Shaping a minibinder against a bacterial glutathione peroxidase

The target was a bacterial glutathione peroxidase, from a family of enzymes that reduce peroxides. Its binding site consisted of several loops and a short stretch of strand.

The target sequence was: MESMTVYDFKVKTTDGSEKALAEYKGQVLLIVNTATGCGFTPQYEGLQNLYEQYQAQGFEVLDFPCNQFGHQAPGSNEEVADFCQLKYHTTFQTFAKIDVNGENEDPLYSYLKSAQGGLLNKAVKWNFTKFLVDREGNVIKRYASQTKPEEIAKDIEAQL

The starting binder, 71 residues long, was: LSPLKRLIIAILRLQIRPDARIVDAYLIKKGEENDGNNDDGVEGETEETVRFVDAMQARMDALDRMIAALQ

Computed backbone of the complex, before any changes:
Amino acid sequence: MESMTVYDFKVKTTDGSEKALAEYKGQVLLIVNTATGCGFTPQYEGLQNLYEQYQAQGFEVLDFPCNQFGHQAPGSNEEVADFCQLKYHTTFQTFAKIDVNGENEDPLYSYLKSAQGGLLNKAVKWNFTKFLVDREGNVIKRYASQTKPEEIAKDIEAQL
Amino acid sequence: LSPLKRLIIAILRLQIRPDARIVDAYLIKKGEENDGNNDDGVEGETEETVRFVDAMQARMDALDRMIAALQ
Repeated sequence: MESMTVYDFKVKTTDGSEKALAEYKGQVLLIVNTATGCGFTPQYEGLQNLYEQYQAQGFEVLDFPCNQFGHQAPGSNEEVADFCQLKYHTTFQTFAKIDVNGENEDPLYSYLKSAQGGLLNKAVKWNFTKFLVDREGNVIKRYASQTKPEEIAKDIEAQL
Repeated sequence: LSPLKRLIIAILRLQIRPDARIVDAYLIKKGEENDGNNDDGVEGETEETVRFVDAMQARMDALDRMIAALQ
């Protein structure tokens, strides 16, 4: 059995079509579970700033809305994506909402948590948890909600 | 779905919202206090913050389970 990477997974875009993460081969990725009703929504601005700063060097932000933490991401996939674009002017990819913990968690998040577990247990703890992925699809670091996007910049640069 | 069940579900859902706001406020404050710490583990996590969030999640998860059982 060969070792897995994020490239073994597919996810859904907001219109319901599938996108293979293998399409991101060679790029550094920041994978984030988000919520539009969360107190951490100012971090959308920081995520956009990272994207603008590093995109041309091969960096992508992958945004996965998730309603599991306090029901803070209500509404349709289209409504969530519109919120991000209209309020925070995000231009990185927002995907369809997923579960990140529990019986129906997305297989991508089963993998991310297995590769980079949290303290005491592997579960994603709250909205705006981030996973950094190198250019070969390996999950190299995990950041808690309270770690601001600008604090991740040095780690991104190390992988560019 | 009976009127009583709808009322109970509404009450249970109302309890999740303030719990979620408490977690938001707690973690935001902790991020302001503990900037710059980085190690081989999960950046920004401490046993204190994980235990607090896990306890609050258990409360919210229990409320979600009660709601699901009524539907």

The binder's first helix lay against the target's Cys38 to Phe40, Gly70 to Gln72, and Trp126. A binder loop ran beside the target's Lys141 to Thr147, and the second helix passed Leu119 to Trp126. All structures and changes in binding described here were predicted, not measured. Each trial made replacements in the working design, the best binder up to that point.

The first trial changed leucine 27 to valine. This first-helix leucine had packed against the target's Phe40 and Trp126. Computed binding fell sharply. Valine kept Phe40 and touched Gln146 but lost Trp126, probably because it was too short to span both aromatic rings.

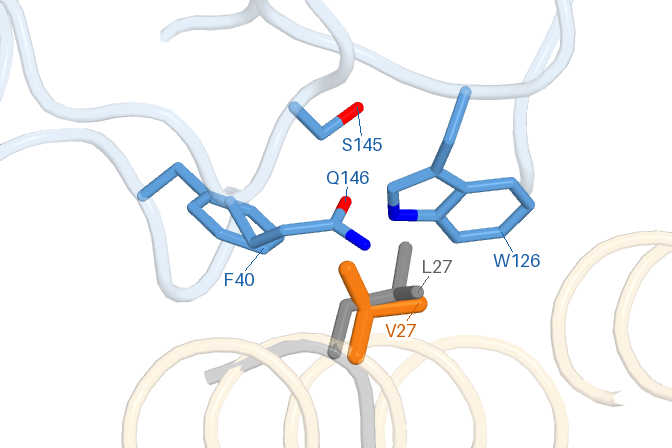
Leucine 27 to valine near the target's Phe40 and Trp126, with the old side chain gray, the new one orange and target residues blue. Dashes in these pictures mark polar contacts in a single prediction; the text follows the consensus of the predictions, so the two can differ.

The second trial combined alanine 20 to asparagine, arginine 21 to methionine and valine 53 to isoleucine. On the target, Ala20 had rested against Gly70, Gln72 and Trp126, Arg21 had grazed Gln72, and Val53 had touched Lys125. The result was a large drop in computed binding. Asparagine hydrogen-bonded to the Gly70 backbone but lost Trp126, methionine had no lasting contact, and isoleucine kept Lys125. The binder's Asp54 also lost its hydrogen bond to the target's Asn121. No one replacement could be blamed.

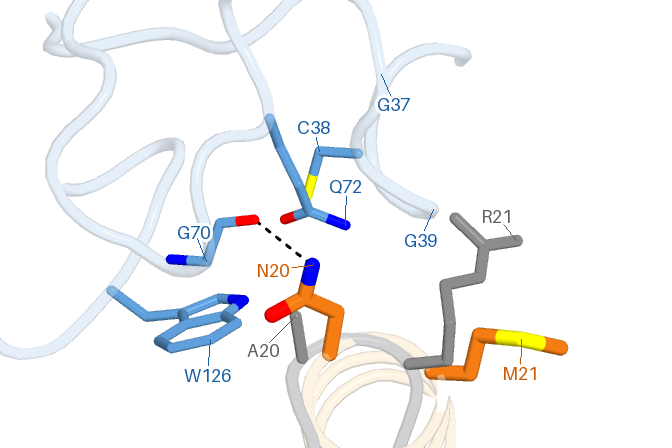
Alanine 20 to asparagine and arginine 21 to methionine, near the target's Gly70, Gln72 and Trp126.

Next came arginine 21 to tyrosine, on its own, where the arginine had brushed the target's Gln72. Computed binding held steady. Tyrosine only skimmed Gly37 and Gln72, suggesting a position at the edge of the interface.

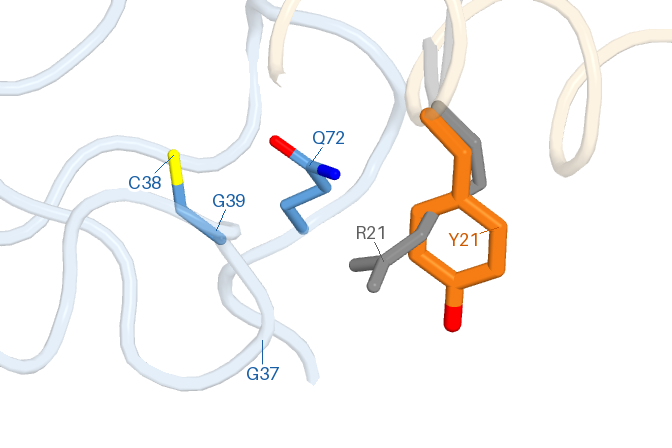
Arginine 21 to tyrosine, near the target's Gly37 and Gln72.

The fourth trial took isoleucine 16 to threonine, aspartate 24 to arginine and glutamate 43 to tyrosine. Ile16 had lain against the target's Gly70 and His71. Asp24 had touched Cys38 and hydrogen-bonded to Gln72, Trp126 and the Gly39 backbone, while Glu43, in the loop, had paired its backbone with Arg142 and Ala144. Computed binding went far down, and the binder could not be placed reliably. Reversing the charge at 24 was a plausible cause, though it was not tested separately.

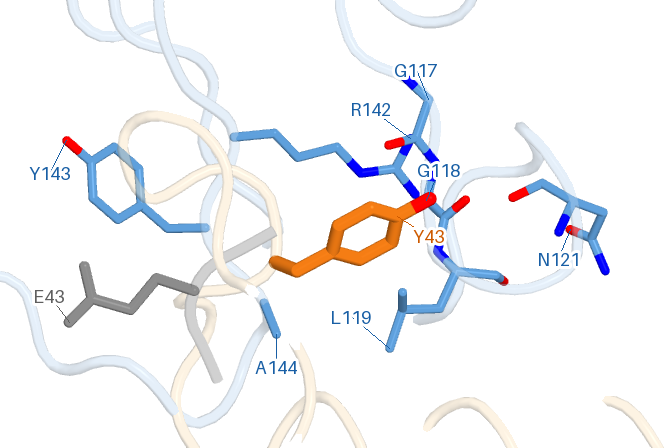
Glutamate 43 to tyrosine, laid onto the earlier design's pose, near the target's Arg142, Tyr143 and Ala144.

The fifth trial changed just aspartate 24 to histidine, at the center of those hydrogen bonds to the target's Gly39, Gln72 and Trp126. Computed binding dropped steeply. Histidine leaned on Gly39 and Phe40 without any of the bonds, and neighboring binder residues lost contacts too. A compact carboxylate can accept hydrogen bonds from several directions, which the ring apparently could not imitate.

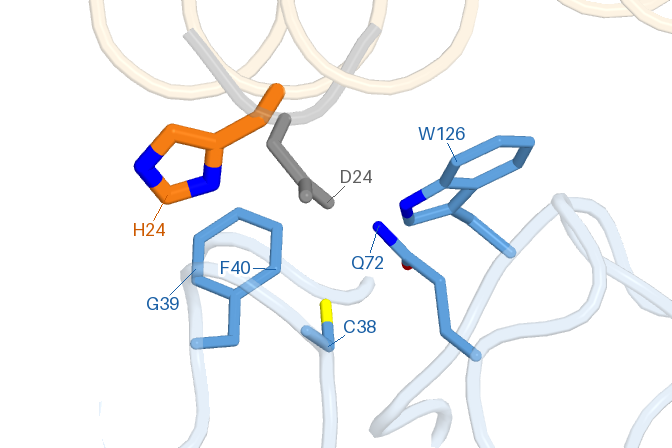
Aspartate 24 to histidine, among the target's Gly39, Phe40, Gln72 and Trp126.

The sixth trial changed glutamate 43 to valine. Besides its backbone pairing, the glutamate had formed a salt bridge with the target's Lys141 and lain near Glu151 and Asp155. Computed binding went up, and this became the working design. Valine kept the pairing and packed against Lys141 and Tyr143, although the binder's Asp54 let go of Asn121. Removing repulsion from the nearby acids probably outweighed the lost salt bridge, and valine's branched shape suits an extended backbone.

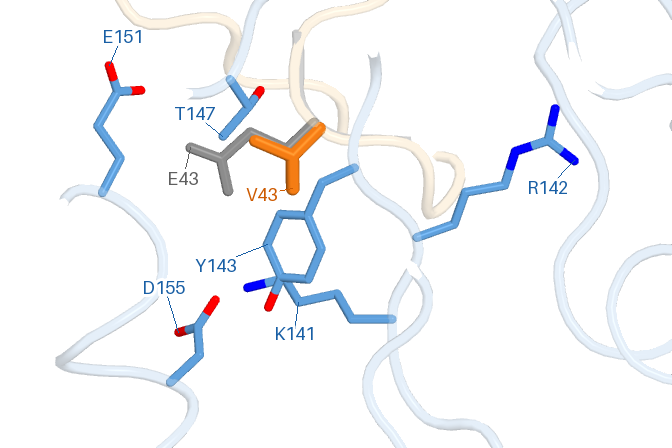
Glutamate 43 to valine, beside the target's Lys141, Tyr143, Glu151 and Asp155.

The seventh trial brought together aspartate 24 to isoleucine, glycine 41 to asparagine and valine 50 to glutamate. Asp24 had held its hydrogen-bond network, Gly41 had bonded backbone to backbone with the target's Arg142, and Val50 had touched Leu120 and Lys125. A large fall in computed binding followed, with no dependable placement of the binder. Isoleucine's side chain cannot form hydrogen bonds, which may have been enough, but the other replacements could have contributed.

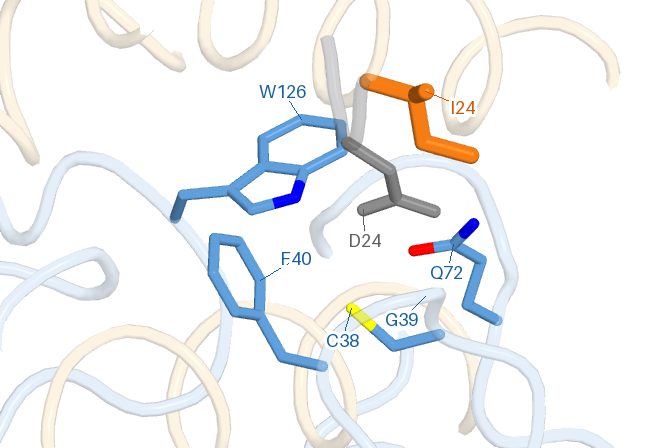
Aspartate 24 to isoleucine, laid onto the earlier design's pose, near the target's Gly39, Gln72 and Trp126.

The eighth trial was alanine 20 to arginine, where the small methyl group had nestled against the target's Gly70, Gln72 and Trp126. Computed binding went down a long way. Arginine retained those neighbors and added a hydrogen bond to the Gly70 backbone, while the binder's Ile16 lost touch with Gly70. The space was probably too tight for a long, charged side chain.

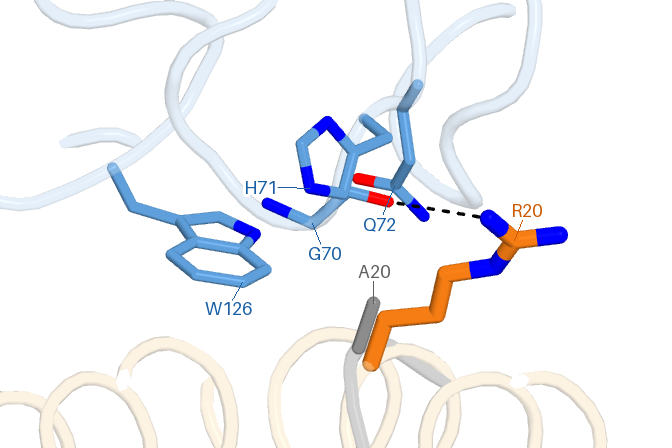
Arginine in place of alanine 20, beside the target's Gly70, His71, Gln72 and Trp126.

In the ninth trial, the replacements were arginine 21 to leucine, glutamate 45 to isoleucine and glutamine 57 to tyrosine. The loop's Glu45 had made a salt bridge with the target's Arg142 and a hydrogen bond to the Leu119 backbone. Arg21 had brushed Gln72, and Gln57, in the second helix, had grazed Gln68, Phe69 and Trp126. Computed binding was much lower. Isoleucine touched only Ala144, tyrosine rested on Phe69, and leucine found no stable partner. Losing the glutamate's polar bonds may have accounted for part of the fall.

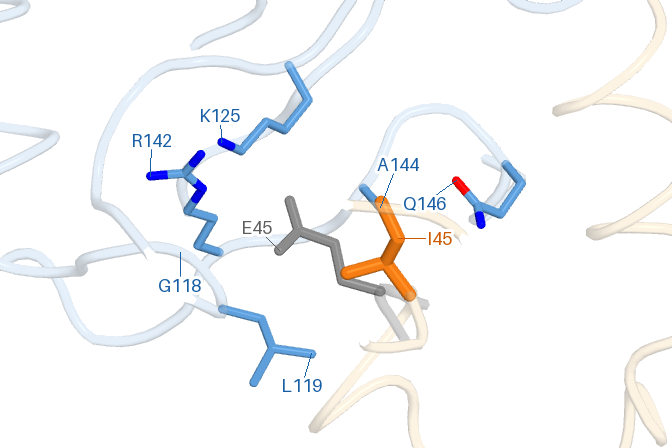
Glutamate 45 to isoleucine, near the target's Leu119, Arg142 and Ala144.

The tenth trial joined alanine 20 to glutamate, glutamate 47 to aspartate and valine 50 to isoleucine. Ala20 had sat against the target's Gly70, Gln72 and Trp126, Glu47 against Leu120, and Val50 against Leu120 and Lys125. Computed binding plunged, and the binder's position became uncertain. Crowding at 20 would fit the earlier trials, although this one could not establish it.

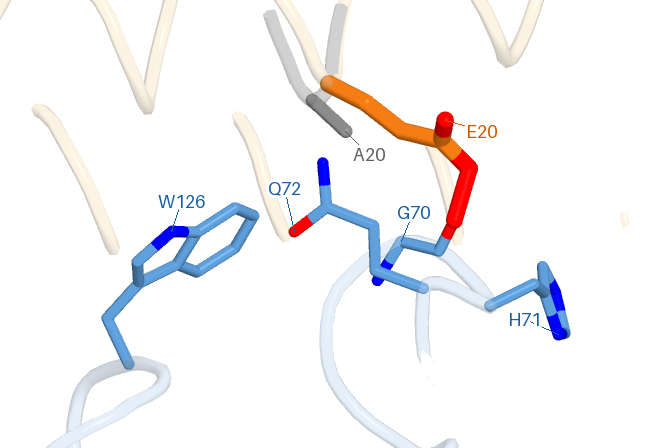
Alanine 20 to glutamate, near the target's Gly70, Gln72 and Trp126.

The eleventh trial changed glutamate 32 to lysine, at a first-helix position without lasting target contact. Computed binding was essentially unchanged. Lysine also stayed clear of the target, so the reversed charge presumably mattered little.

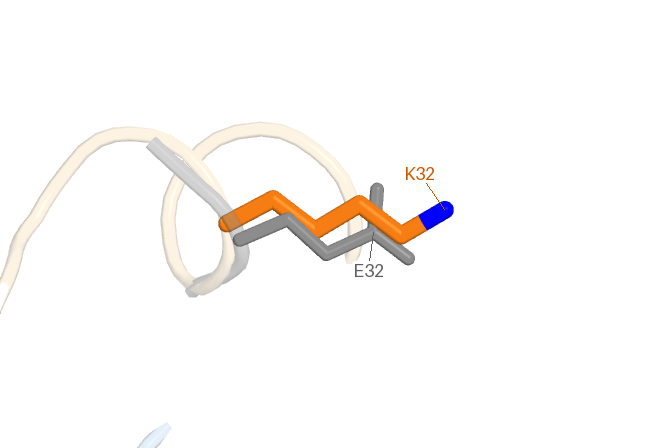
Glutamate 32 to lysine, with no target residue close enough to draw.

The twelfth trial made valine 43 to leucine, glycine 44 to leucine and arginine 51 to valine. Val43 had lain along the target's Lys141 to Ala144, Gly44's backbone had bonded to Gln146, and Arg51 had grazed Leu120. Computed binding went down. Leu44 kept its bond and packed on Gln146, and Val51 still grazed Leu120, but Leu43 had no stable contact. The loop seemed to have lost its backbone pairing, possibly through either leucine.

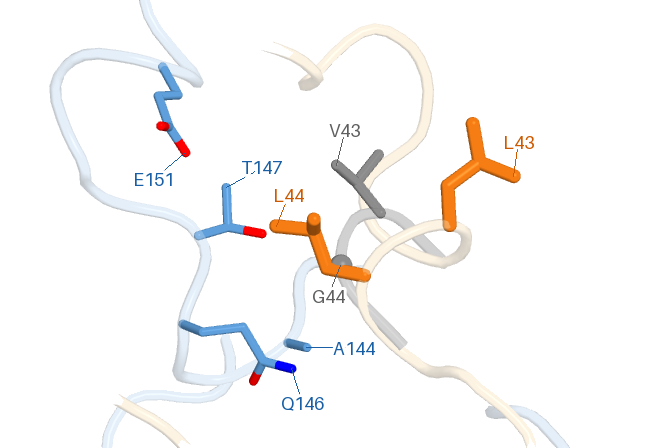
Valine 43 and glycine 44 to leucines, with the old binder laid onto the new pose, near the target's Ala144, Gln146 and Thr147.

The thirteenth trial combined serine 2 to asparagine, valine 42 to tyrosine and valine 50 to aspartate. Ser2 had been clear of the target, Val42 had touched its Gly118 and Arg142, and Val50 its Leu120 and Lys125. Computed binding stayed about level. Asn2 remained free, tyrosine reached Gln116, Lys122 and the Leu120 backbone while keeping Arg142, and aspartate formed a salt bridge with Lys122. The binder's Val43 and Glu45 each lost a hydrogen bond, so gains and losses may have canceled.

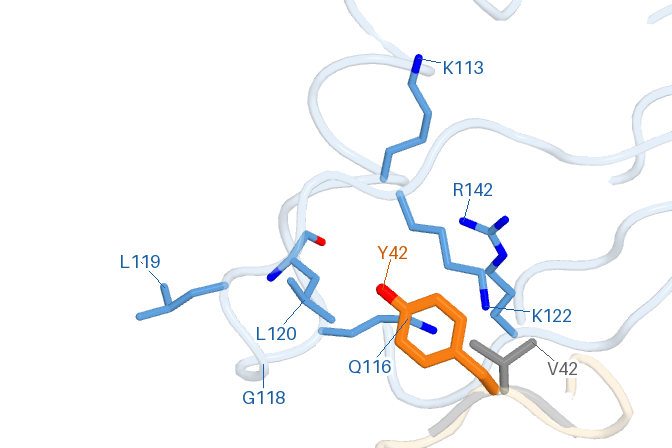
Valine 42 to tyrosine, near the target's Gln116, Leu120, Lys122 and Arg142.

Then came aspartate 35 to lysine, at a loop position with no regular partner on the target. There was no real change in computed binding. Lysine found no partner either, consistent with a position outside the interface.

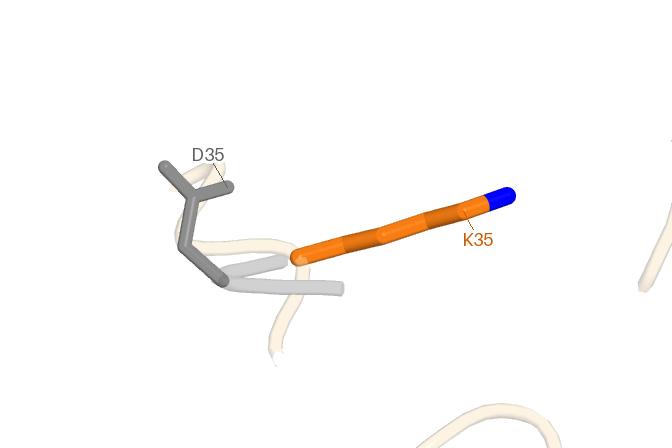
Aspartate 35 to lysine, with no target residue near enough to show.

The fifteenth trial changed glutamate 45 to valine, where the glutamate had linked the target's Arg142 and Leu119 backbone. Computed binding declined. Valine merely brushed Ala144 and Gln146. Unlike the glutamate at 43, this one had no nearby acid noted against it, so removing it probably cost useful bonds and relieved nothing.

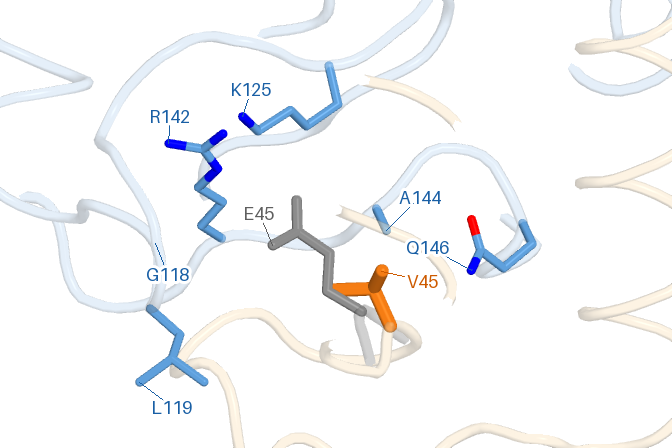
Glutamate 45 to valine, near the target's Leu119, Arg142, Ala144 and Gln146.

The sixteenth trial took isoleucine 16 to methionine, valine 50 to leucine and aspartate 54 to glutamine. On the target, Ile16 had touched Gly70 and His71, Val50 had touched Leu120 and Lys125, and Asp54 had formed a salt bridge with Lys125. Down went computed binding. Methionine lost His71, leucine added Leu119, and glutamine made only glancing contacts, while the binder's Glu45 took up a bridge to Lys125. The losses at 16 or 54 could have been responsible.

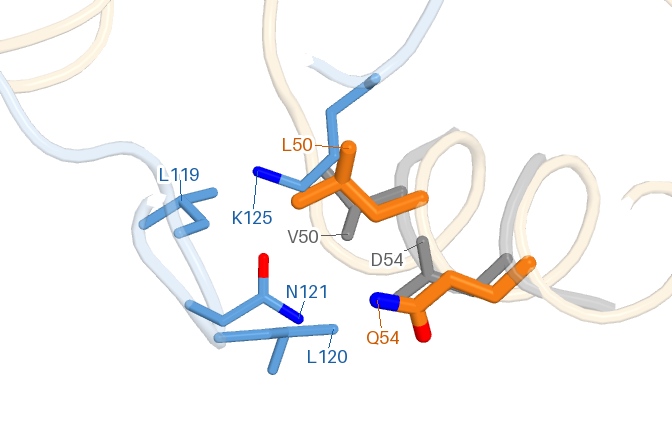
Valine 50 to leucine and aspartate 54 to glutamine, beside the target's Leu119, Leu120, Asn121 and Lys125.

The seventeenth trial used arginine 21 to lysine, valine 42 to tyrosine and arginine 51 to lysine. The arginines had skimmed the target's Gln72 and Leu120, respectively, and Val42 had touched Gly118 and Arg142. Computed binding came out lower. The lysines kept the same neighbors, and tyrosine now lay against Gly118 and Leu119, away from Arg142. Since tyrosine had been tolerated here in another combination, the contacts gave no clear explanation.

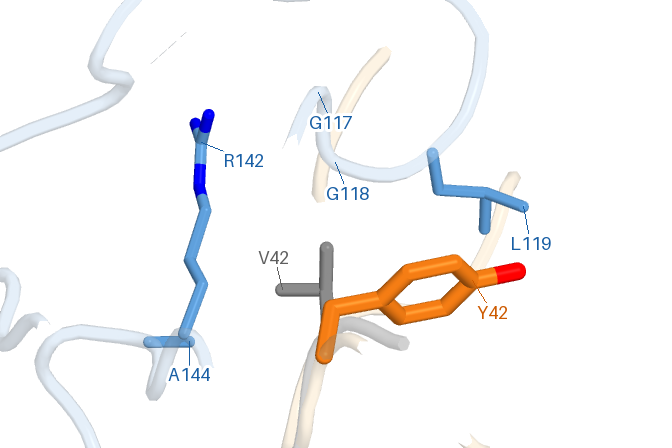
Valine 42 to tyrosine, near the target's Gly118, Leu119 and Arg142.

The eighteenth trial changed aspartate 24 to glutamate, glutamate 45 to phenylalanine and glutamate 47 to aspartate. Asp24 had bonded to the target's Gly39, Gln72 and Trp126, Glu45 to Arg142 and Leu119, and Glu47 had touched Leu120. Computed binding fell heavily, leaving no trustworthy arrangement of the complex. A longer acid may have overshot the network at 24, but the loss of Glu45 was also a suspect.

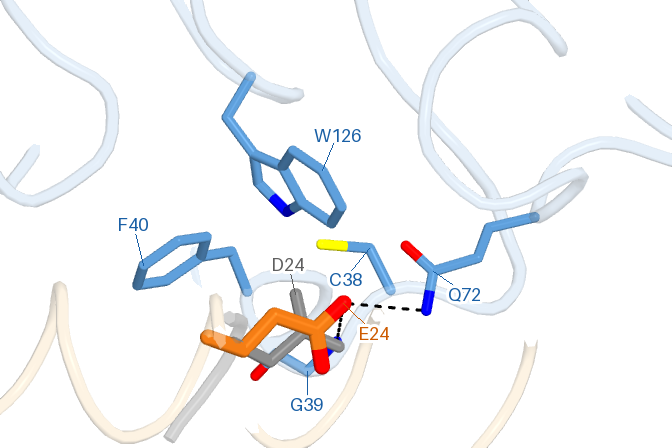
Aspartate 24 to glutamate, near the target's Gly39, Gln72 and Trp126.

The nineteenth trial combined glutamate 32 to lysine, aspartate 35 to lysine and glutamine 57 to asparagine. The acids had been away from the target, and Gln57 had grazed its Gln68, Phe69 and Trp126. Computed binding rose, and all three replacements were kept. Asparagine hydrogen-bonded to the Lys125 backbone and packed against Trp126, and the binder's Asp54 regained Asn121. The lysines touched nothing steadily and had each been neutral alone, so a better fit of the shorter amide was the likeliest reason, though it was never tried by itself.

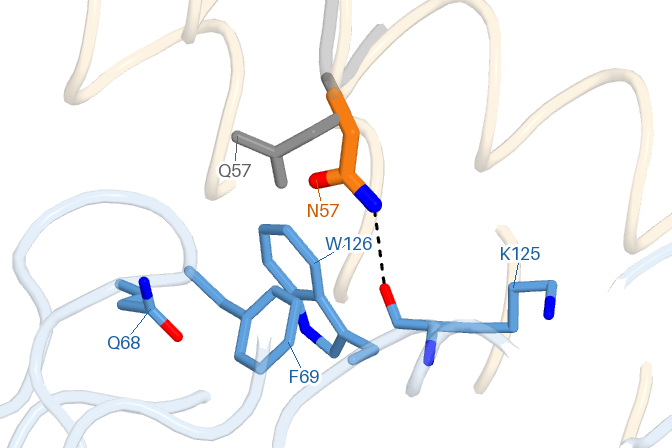
Glutamine 57 to asparagine, beside the target's Phe69, Lys125 and Trp126.

That design was the best overall, carrying Lys32, Lys35, Val43 and Asn57. It had a confidently modeled interface and better computed binding than the start.

Its sequence was: LSPLKRLIIAILRLQIRPDARIVDAYLIKKGKENKGNNDDGVVGETEETVRFVDAMNARMDALDRMIAALQ

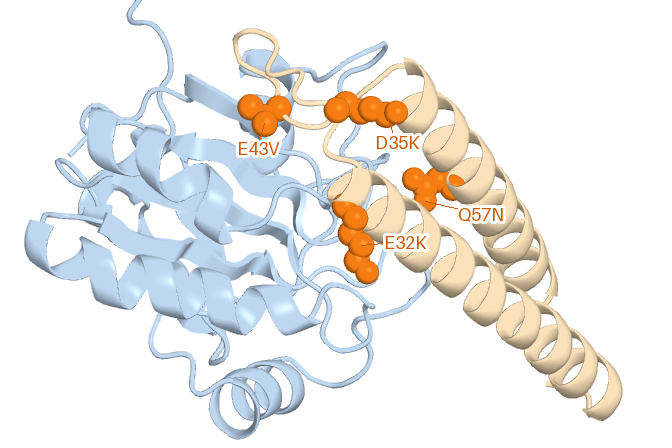
The whole final complex, with the target pale blue, the binder pale orange and the side chains that differ from the start as orange spheres.

The predictions favored a binder gathered around the target's Trp126. In the first helix, that meant a small alanine at 20, an aspartate at 24 to bond with Gly39, Gln72 and Trp126, and a leucine at 27 long enough to reach both Phe40 and Trp126. The binder's Ile16, Val23 and Ile28 supplied further hydrophobic packing. In the second helix, the favored design had asparagine at 57 and Met60 against Trp126, with Asp54 and Asp64 bonding to the target's Asn121 and His71.

In the loop, the predictions preferred valine at 43, its backbone paired with the target's Arg142 and Ala144. They also preferred glutamate to valine at 45, although its contacts were not prominent in the final model. Binder positions 21, 32 and 35 tolerated the single replacements tried. What the predictions warned against was bulk at 20, giving up the aspartate at 24, shortening 27, and placing negative charge at 43, close to the target's Glu151 and Asp155.